User: The target is GTP cyclohydrolase 1: MNDLFKQILEAIGENPQREGLLKTPERAATSLMELTEGYRMDIKDILNGAIFSAEATDMVVVKAIDYYSLCEHHLLPFFGQCHIAYLPQGKILGLSKFARIVDMFAKRLQVQENLTQHIAECIMAHTNARGVAVSMTGEHLCMQMRGARNHNASMTTSCMLGAFKDNMEFRAEFYDQIKA

The starting minibinder is: EPGSSPEWKKAMVQPLDLGVLLLAAAAKEAEIKNESEEIKKERRADLKGFIRVARKVLKRFGISISKVPMLQ

A model of the two together, with the target as the first chain:
């Protein structure tokens, strides 16, 4: 990876050996590998030992999970918060694992709509939940950089699965809790 | 509002630094390939706009601009 960023500097007519750029290829390579860490994460490793038997069936809400990601179109960042709810049916997921699931999907080249859906589907598949709800807010620097009207723009995406898709009262309760 | 942890703030430095590098590279490539004036202007405007927004993000989250070498 370092040689690729060195070639980028050469291709644009820079001298990669000048003092200001000596560390740039290594720094850029490290950054891209860390920002794409999600491709090398395995859901089985995240969930190992963190799914518990439980009789509770009432909604569980995990709110305000910070995230950052890269837009697949420009490799420019978007960031914000992720809110998750599910209706347990025999199993619950350890609290610390929600942020790691979000990171697994967010640390990739992404589209916010797909990111929201992937998180929801992952939780639904691995918790046997009656329903899952995910809501994400994202500030996209590729949008904000391109004009005064986009300066403060943000995007909200949601994915409602199972009982959340079918029952407006569950959706309303979810939105109520994430507002608090 | 995002950015509640020092680790998240440190992590945000990386995508900003990388974004400036990539947009600078794109602008320079358009000059080298002698793309249309419209494309050249677009690439330069993207770089300038991103630098402005990156500085706003740094100020908003209290991150020193010295942490982002490409903005130096």
């Amino acid at each position: 990876m370092n040689d690729l960023f060195k070639q980028i500097l050469e291709a644009i007519g820079e001298n990669p050996q000048r003092e200001g750029l000596l560390k740039t290829p290594e720094r850029a390579a490290t950054s891209l590998m860390e920002l794409t860490e999600g491709y090398r994460m395995d859901i089985k490793d995240i969930l190992n030992g963190a799914i518990f038997s439980a009789e509770a069936t009432d909604m569980v809400v995990v709110k305000a999970i910070d995230y950052y990601s890269l837009c697949e179109h420009h490799l420019l960042p978007f960031f914000g918060q992720c809110h998750i709810a599910y209706l347990p049916q025999g199993k619950i997921l350890g609290l610390s694992k929600f942020a790691r699931i979000v990171d697994m999907f967010a640390k990739r080249l992404q589209v916010q709509e797909n990111l929201t859906q992937h998180i929801a589907e992952c939780i639904m598949a691995h918790t046997n939940a009656r329903g899952v709800a995910v809501s994400m807010t994202g500030e996209h620097l590729c949008m904000q950089m391109r004009g005064a009207r986009n300066h403060n723009a943000s995007m909200t995406t949601s994915c409602m699965l199972g009982a959340f898709k079918d029952n407006m009262e569950f959706r309303a309760e979810f939105y109520d809790q994430i507002k608090a | 509002e995002p950015g509640s942890s020092p680790e998240w703030k440190k992590a945000m430095v990386q995508p900003l630094d990388l974004g400036v590098l990539l947009l600078a590279a794109a602008a320079k490539e358009a000059e080298i390939k002698n793309e249309s004036e419209e494309i050249k202007k677009e690439r330069r405007a993207d770089l300038k706009g991103f630098i402005r927004v990156a500085r706003k993000v740094l100020k908003r989250f209290g991150i020193s601009i010295s942490k982002v070498p490409m903005l130096q």

All structures and binding outcomes here are computer predictions, not laboratory measurements.

Is P2A/K56M predicted to make a stronger binder, a weaker one, or no change?

Model: A weaker binder. Binder P2 lies against target F79, G80 and Q81, whereas alanine only grazes target A64, and binder E1 loses its backbone hydrogen bond to Q81. M56 meets target H151 more closely than lysine does. The loosened N-terminus may outweigh that, though neither edit is isolated.

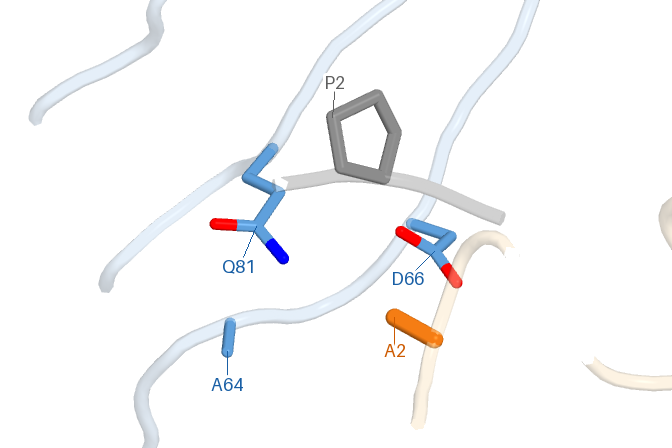
P2A near target A64, D66 and Q81, with the old binder overlaid on the new pose, old side chain gray, new orange and target residues blue. Here and below, any dashes link polar atoms that lie close in one sampled model; the text follows the consensus of the predictions, so the two can differ.

User: Is E1P/F61I a gain or a loss for binding?

Model: Seemingly a loss, by the prediction. P1 rests on target Q81 but lacks the backbone hydrogen bond, and binder P2 and G3 lose contacts. I61 gives up phenylalanine's aromatic packing with target F79. Either edit could be responsible.

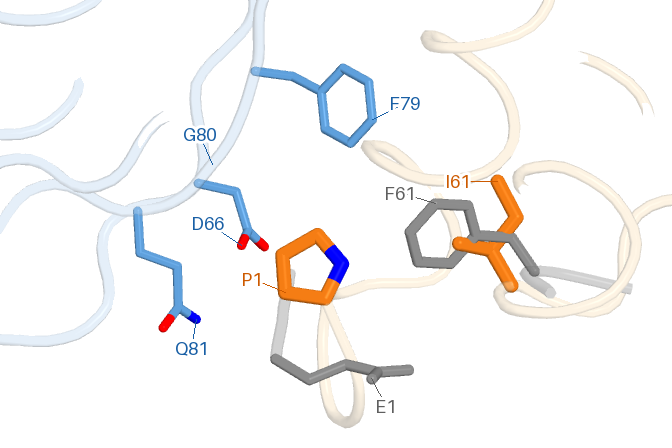
E1P/F61I with target D66, F79, G80 and Q81.

User: Does L21I/I32A improve binding?

Model: No, predicted binding is about the same. Binder position 21 trades packing on target F5 for glancing contacts, and position 32 leaves target I12. Binder W8 gains a hydrogen bond to the backbone of target Y67, perhaps compensating. The starting design remains the incumbent.

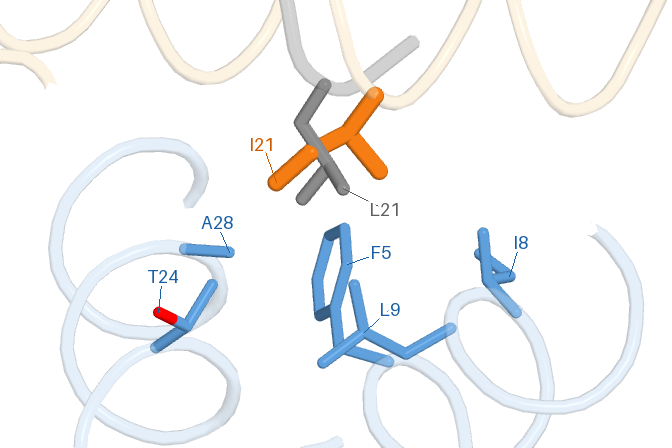
L21I among target F5, I8, L9, T24 and A28.

User: Does Q14E/F61Y bind less or more avidly than the incumbent?

Model: Far less avidly in the prediction, with no reliable placement on the target. Binder Q14 hydrogen-bonds to target E34, so glutamate could bring like charges together. Tyrosine adds a hydroxyl to the ring that meets target F79. This pair cannot separate the two effects.

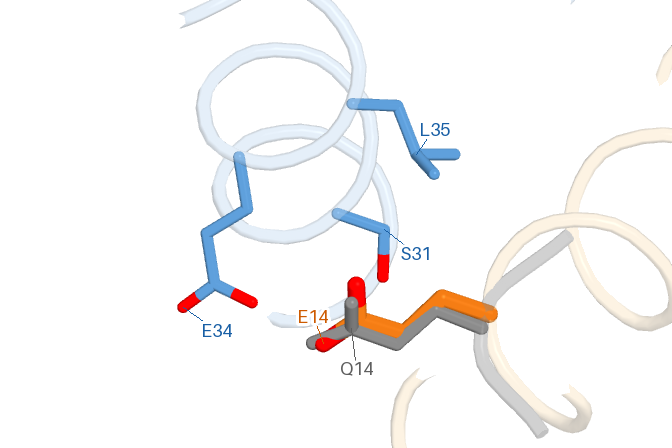
Q14E beside target S31, E34 and L35.

User: Characterise the binding outcome of K56R.

Model: Essentially unchanged predicted binding. Arginine lies against target H151, which lysine only brushes. As with methionine earlier, closer contact here comes with no evident benefit.

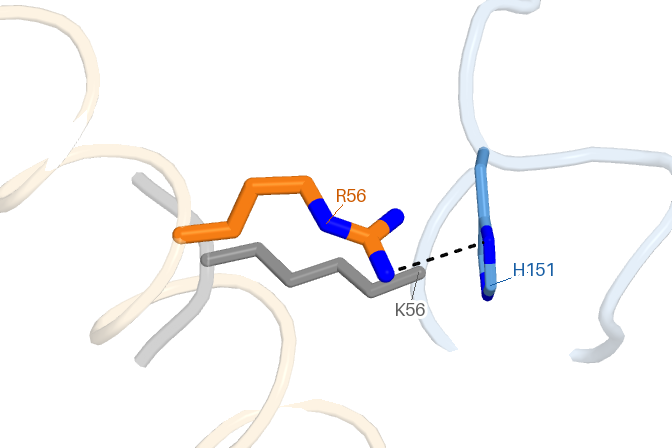
K56R beside target H151.

User: Where does F61Y alone fall: stronger, weaker or unchanged?

Model: Predicted to be far weaker, with no dependable binding pose. The spot beside target F79 may lack room or a hydrogen-bond partner for the hydroxyl. This edit suffices for a collapse like that of Q14E/F61Y, so the effect of Q14E stays unknown.

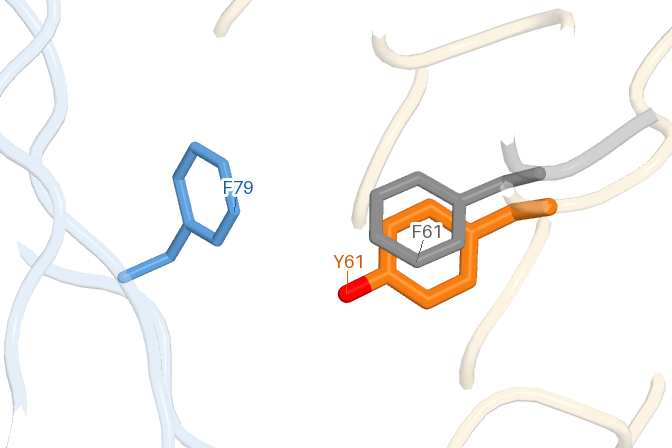
F61Y beside target F79.

User: Would you call G49V/M70Q a gain or a loss?

Model: A large predicted loss, and the binder's position becomes uncertain. Binder G49, in the second helix, skims target M145, while binder M70, in the tail, skims target T24. Valine may crowd a space that suits glycine, but the glutamine could also matter.

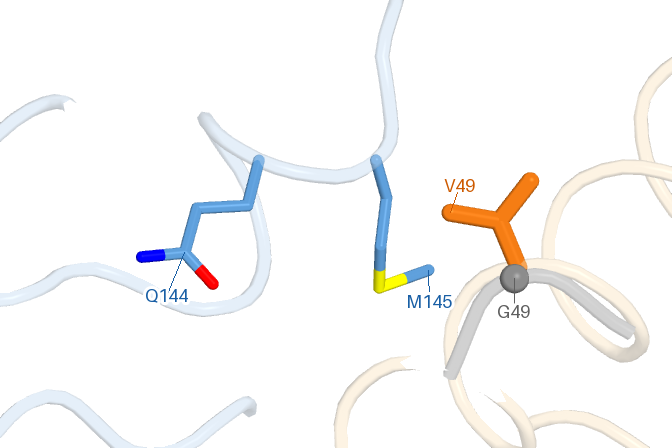
G49V near target Q144 and M145.

User: Is G19I/K28Q an improvement?

Model: No, a large predicted regression, leaving no trustworthy pose. In the incumbent's first helix, G19 sits just off target L76 and K28 leans on target I12. A bulky, branched replacement for glycine could disrupt the fit, although K28Q cannot be cleared.

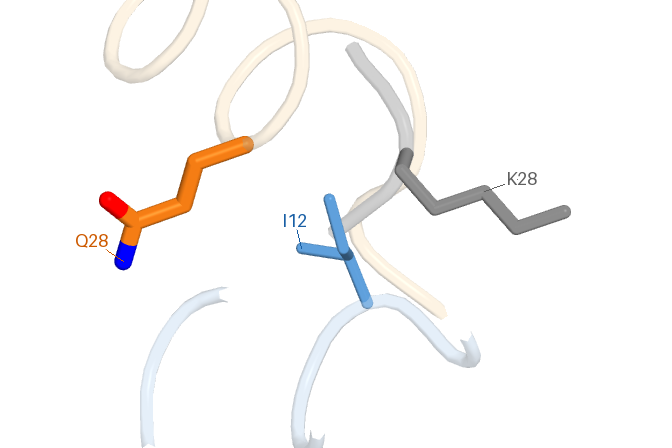
K28Q near target I12, with the variant overlaid on the earlier design's pose.

User: Does W8F/I32T bind more avidly or less?

Model: More avidly, as modelled, and it becomes the incumbent. In the first helix, F8 keeps tryptophan's contacts with target D66, Y68 and F79 and adds Y67. T32 leaves target I12 and grazes target A11, while binder S4 loses its hydrogen bonds to D66. The smaller ring may seat better, but neither edit can take sole credit.

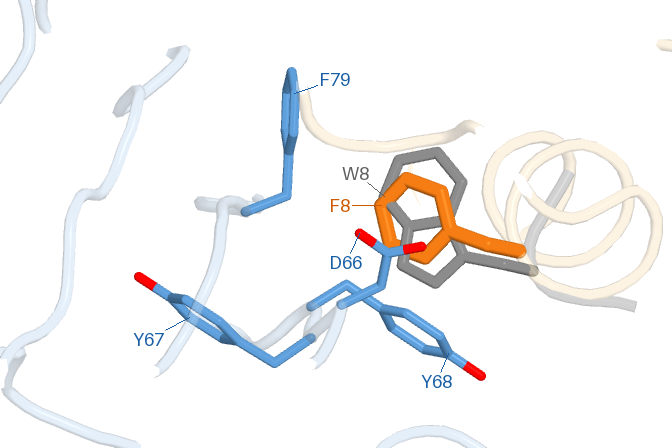
W8F against target D66, Y67, Y68 and F79.

User: How would you describe the effect of L47F?

Model: Impaired binding is predicted. Neither side chain at this second-helix position touches the target consistently, so the contacts do not explain it. The ring might disturb the binder's own packing.

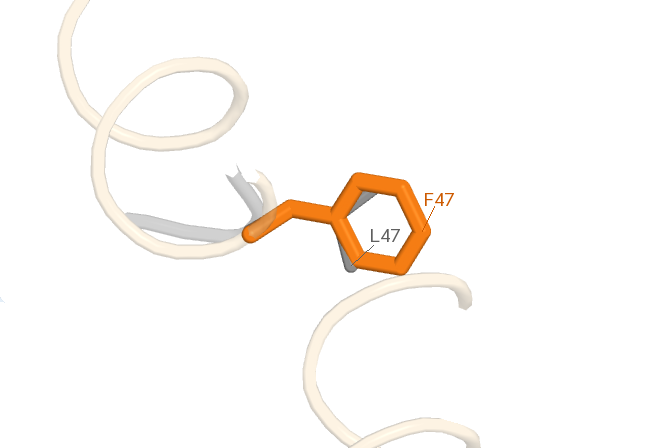
L47F, with no target residue close enough to draw.

User: Classify P15W/M70H as stronger, weaker or no change.

Model: Weaker, in the prediction. Binder P15, in the first helix, sits on target L35 and P77. Tryptophan reaches target F5, L32, L35 and L75 and hydrogen-bonds to the L75 backbone, while H70 loses methionine's faint contacts. The pose shifts, and binder P2 and G3 lose their hold on target G80, Q81 and D66. The large ring may be displacing the binder, though it is not tested alone.

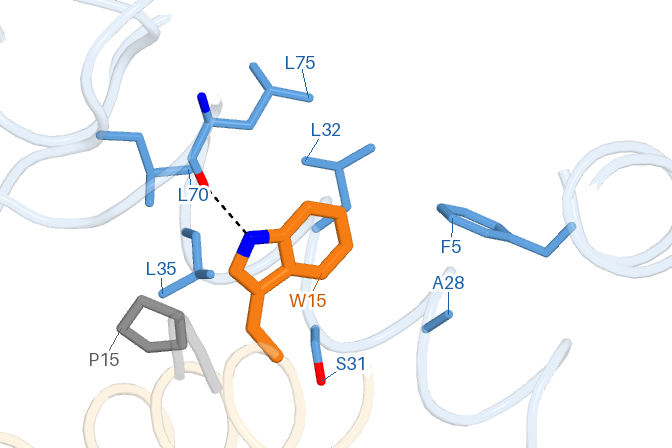
P15W among target F5, L32, L35, L70 and L75.

User: Does binding gain or lose from V53N?

Model: It is predicted to lose heavily. Binder V53, in the second helix, nestles against target L141, Q144 and M145. Asparagine exchanges all that for a hydrogen bond to the Q144 backbone, probably poor compensation on such a greasy patch.

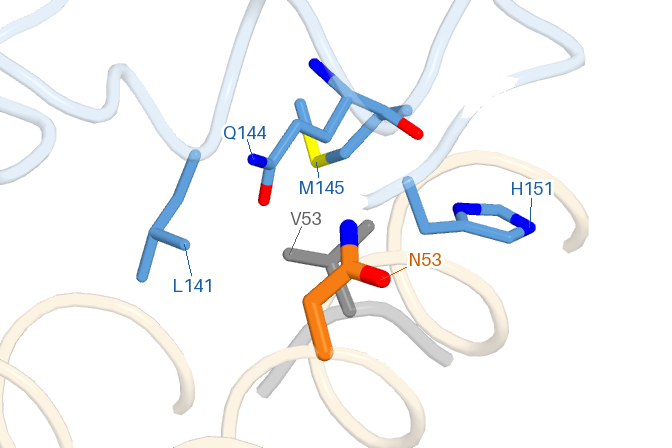
V53N with target L141, Q144, M145 and H151.

User: Does E1L/G19V represent an improvement?

Model: No, a severe predicted regression, without a credible pose. Binder E1 by now only brushes target Q81, and G19 lies near target L76. Both branched replacements for G19 accompany a collapse, suggesting that space is tight, though each comes with another edit.

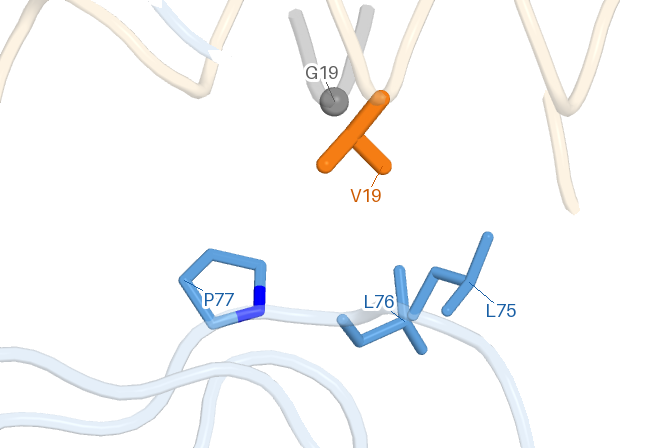
G19V near target L75, L76 and P77.

User: Is A25F a less or more avid binder than the incumbent?

Model: Less avid, as computed. The ring, on the first helix, packs against target I8, A11 and I12, where alanine makes only slight contact. Yet binder P2 and G3 lose contacts with target G80, Q81 and D66, so local bulk may come at a cost elsewhere.

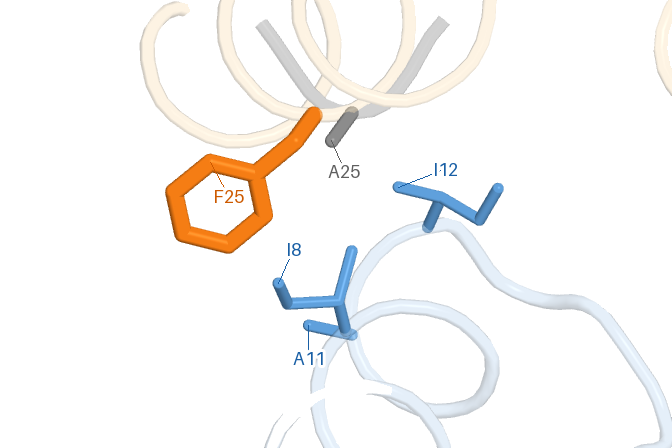
A25F against target I8, A11 and I12.

User: Characterise the outcome of L16I.

Model: Predicted binding barely changes. Both isomers only graze target L141 from the first helix, and binder F8 slips off target F79 without evident cost. The incumbent keeps leucine.

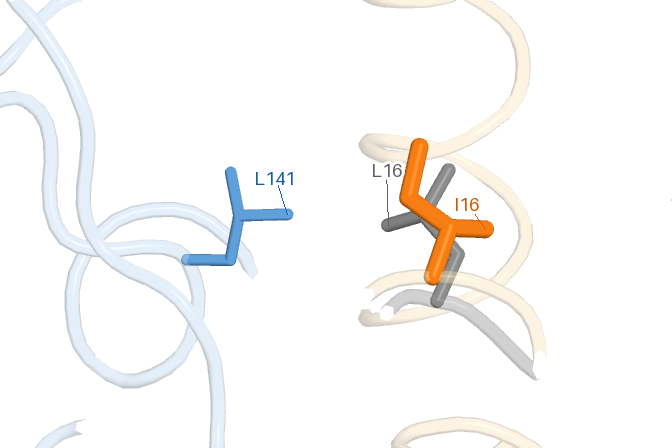
L16I near target L141.

User: Stronger, weaker or unchanged for P15L?

Model: Predicted to be far stronger, making it the incumbent. Leucine keeps proline's contacts with target L35 and P77 and adds target Y68 and L70. Binder K10 gains a salt bridge with target E34, and binder Q14 reaches L35, although P2, F8 and M12 each shed a contact. Leucine probably fills this hydrophobic pocket without tryptophan's excess bulk, and replacing proline may also steady the helix.

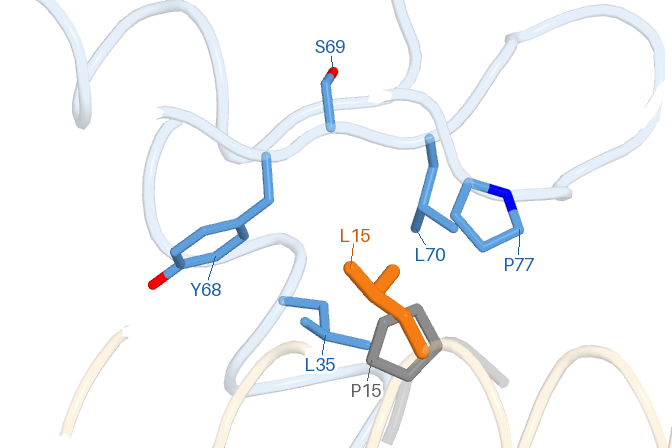
P15L among target L35, Y68, S69, L70 and P77.

User: Is Q14R/K28P a gain or a loss?

Model: Seemingly a loss, as modelled. R14 forms a salt bridge with target E34, but leaves target L35, and binder K10 loses its own bridge to E34. P28 drops the packing on target I12, and binder T32 loses a hydrogen bond to that residue's backbone. Arginine may merely displace K10, and proline may distort the helix, but their effects cannot be separated.

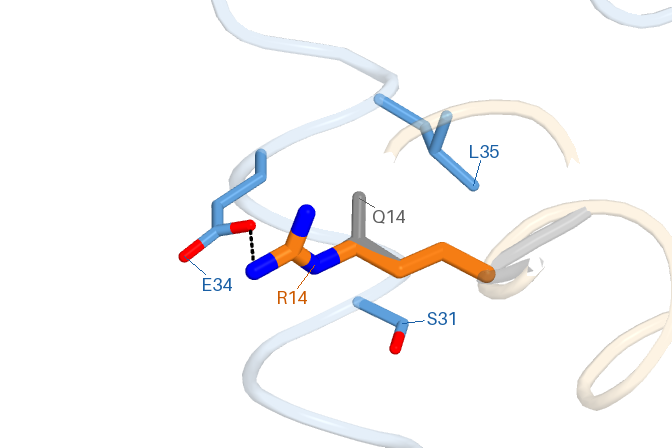
Q14R beside target S31, E34 and L35.

User: Which design is best overall?

Model: W8F/P15L/I32T, predicted to bind far better than the start, with a confidently modelled interface: EPGSSPEFKKAMVQLLDLGVLLLAAAAKEAETKNESEEIKKERRADLKGFIRVARKVLKRFGISISKVPMLQ

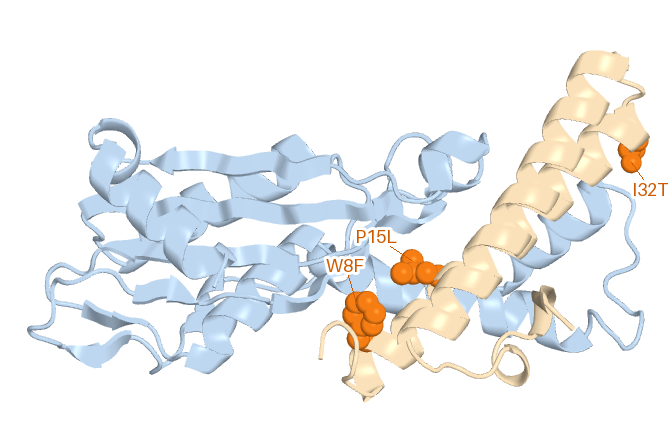
The final complex, with the target pale blue, the binder pale orange and side chains that differ from the start as orange spheres.

User: What does this target want from a binder?

Model: The predictions favor two helices presenting well-fitted nonpolar side chains. The clearest preferences are binder L15 in the pocket of target L35, Y68, L70 and P77; binder V53 on target L141, Q144 and M145; and binder F61 against target F79. Binder F8 and T32 are favored as a pair. Binder L18, L22, L23 and F50 add hydrophobic packing, though no trial varies them.

The modelled polar contacts call for binder K10 and Q14 facing target E34, acidic D17 and D46 facing target R27 and R146, and basic R60 facing target E139. None of these is tested alone.

The predictions disfavor asparagine at binder position 53, tyrosine at 61 and phenylalanine at 25 or 47. Less certainly, they argue against tryptophan at 15, branched replacements for G19 or G49, and edits that loosen the N-terminus. Added contacts appear to help only when the rest of the binder stays well seated.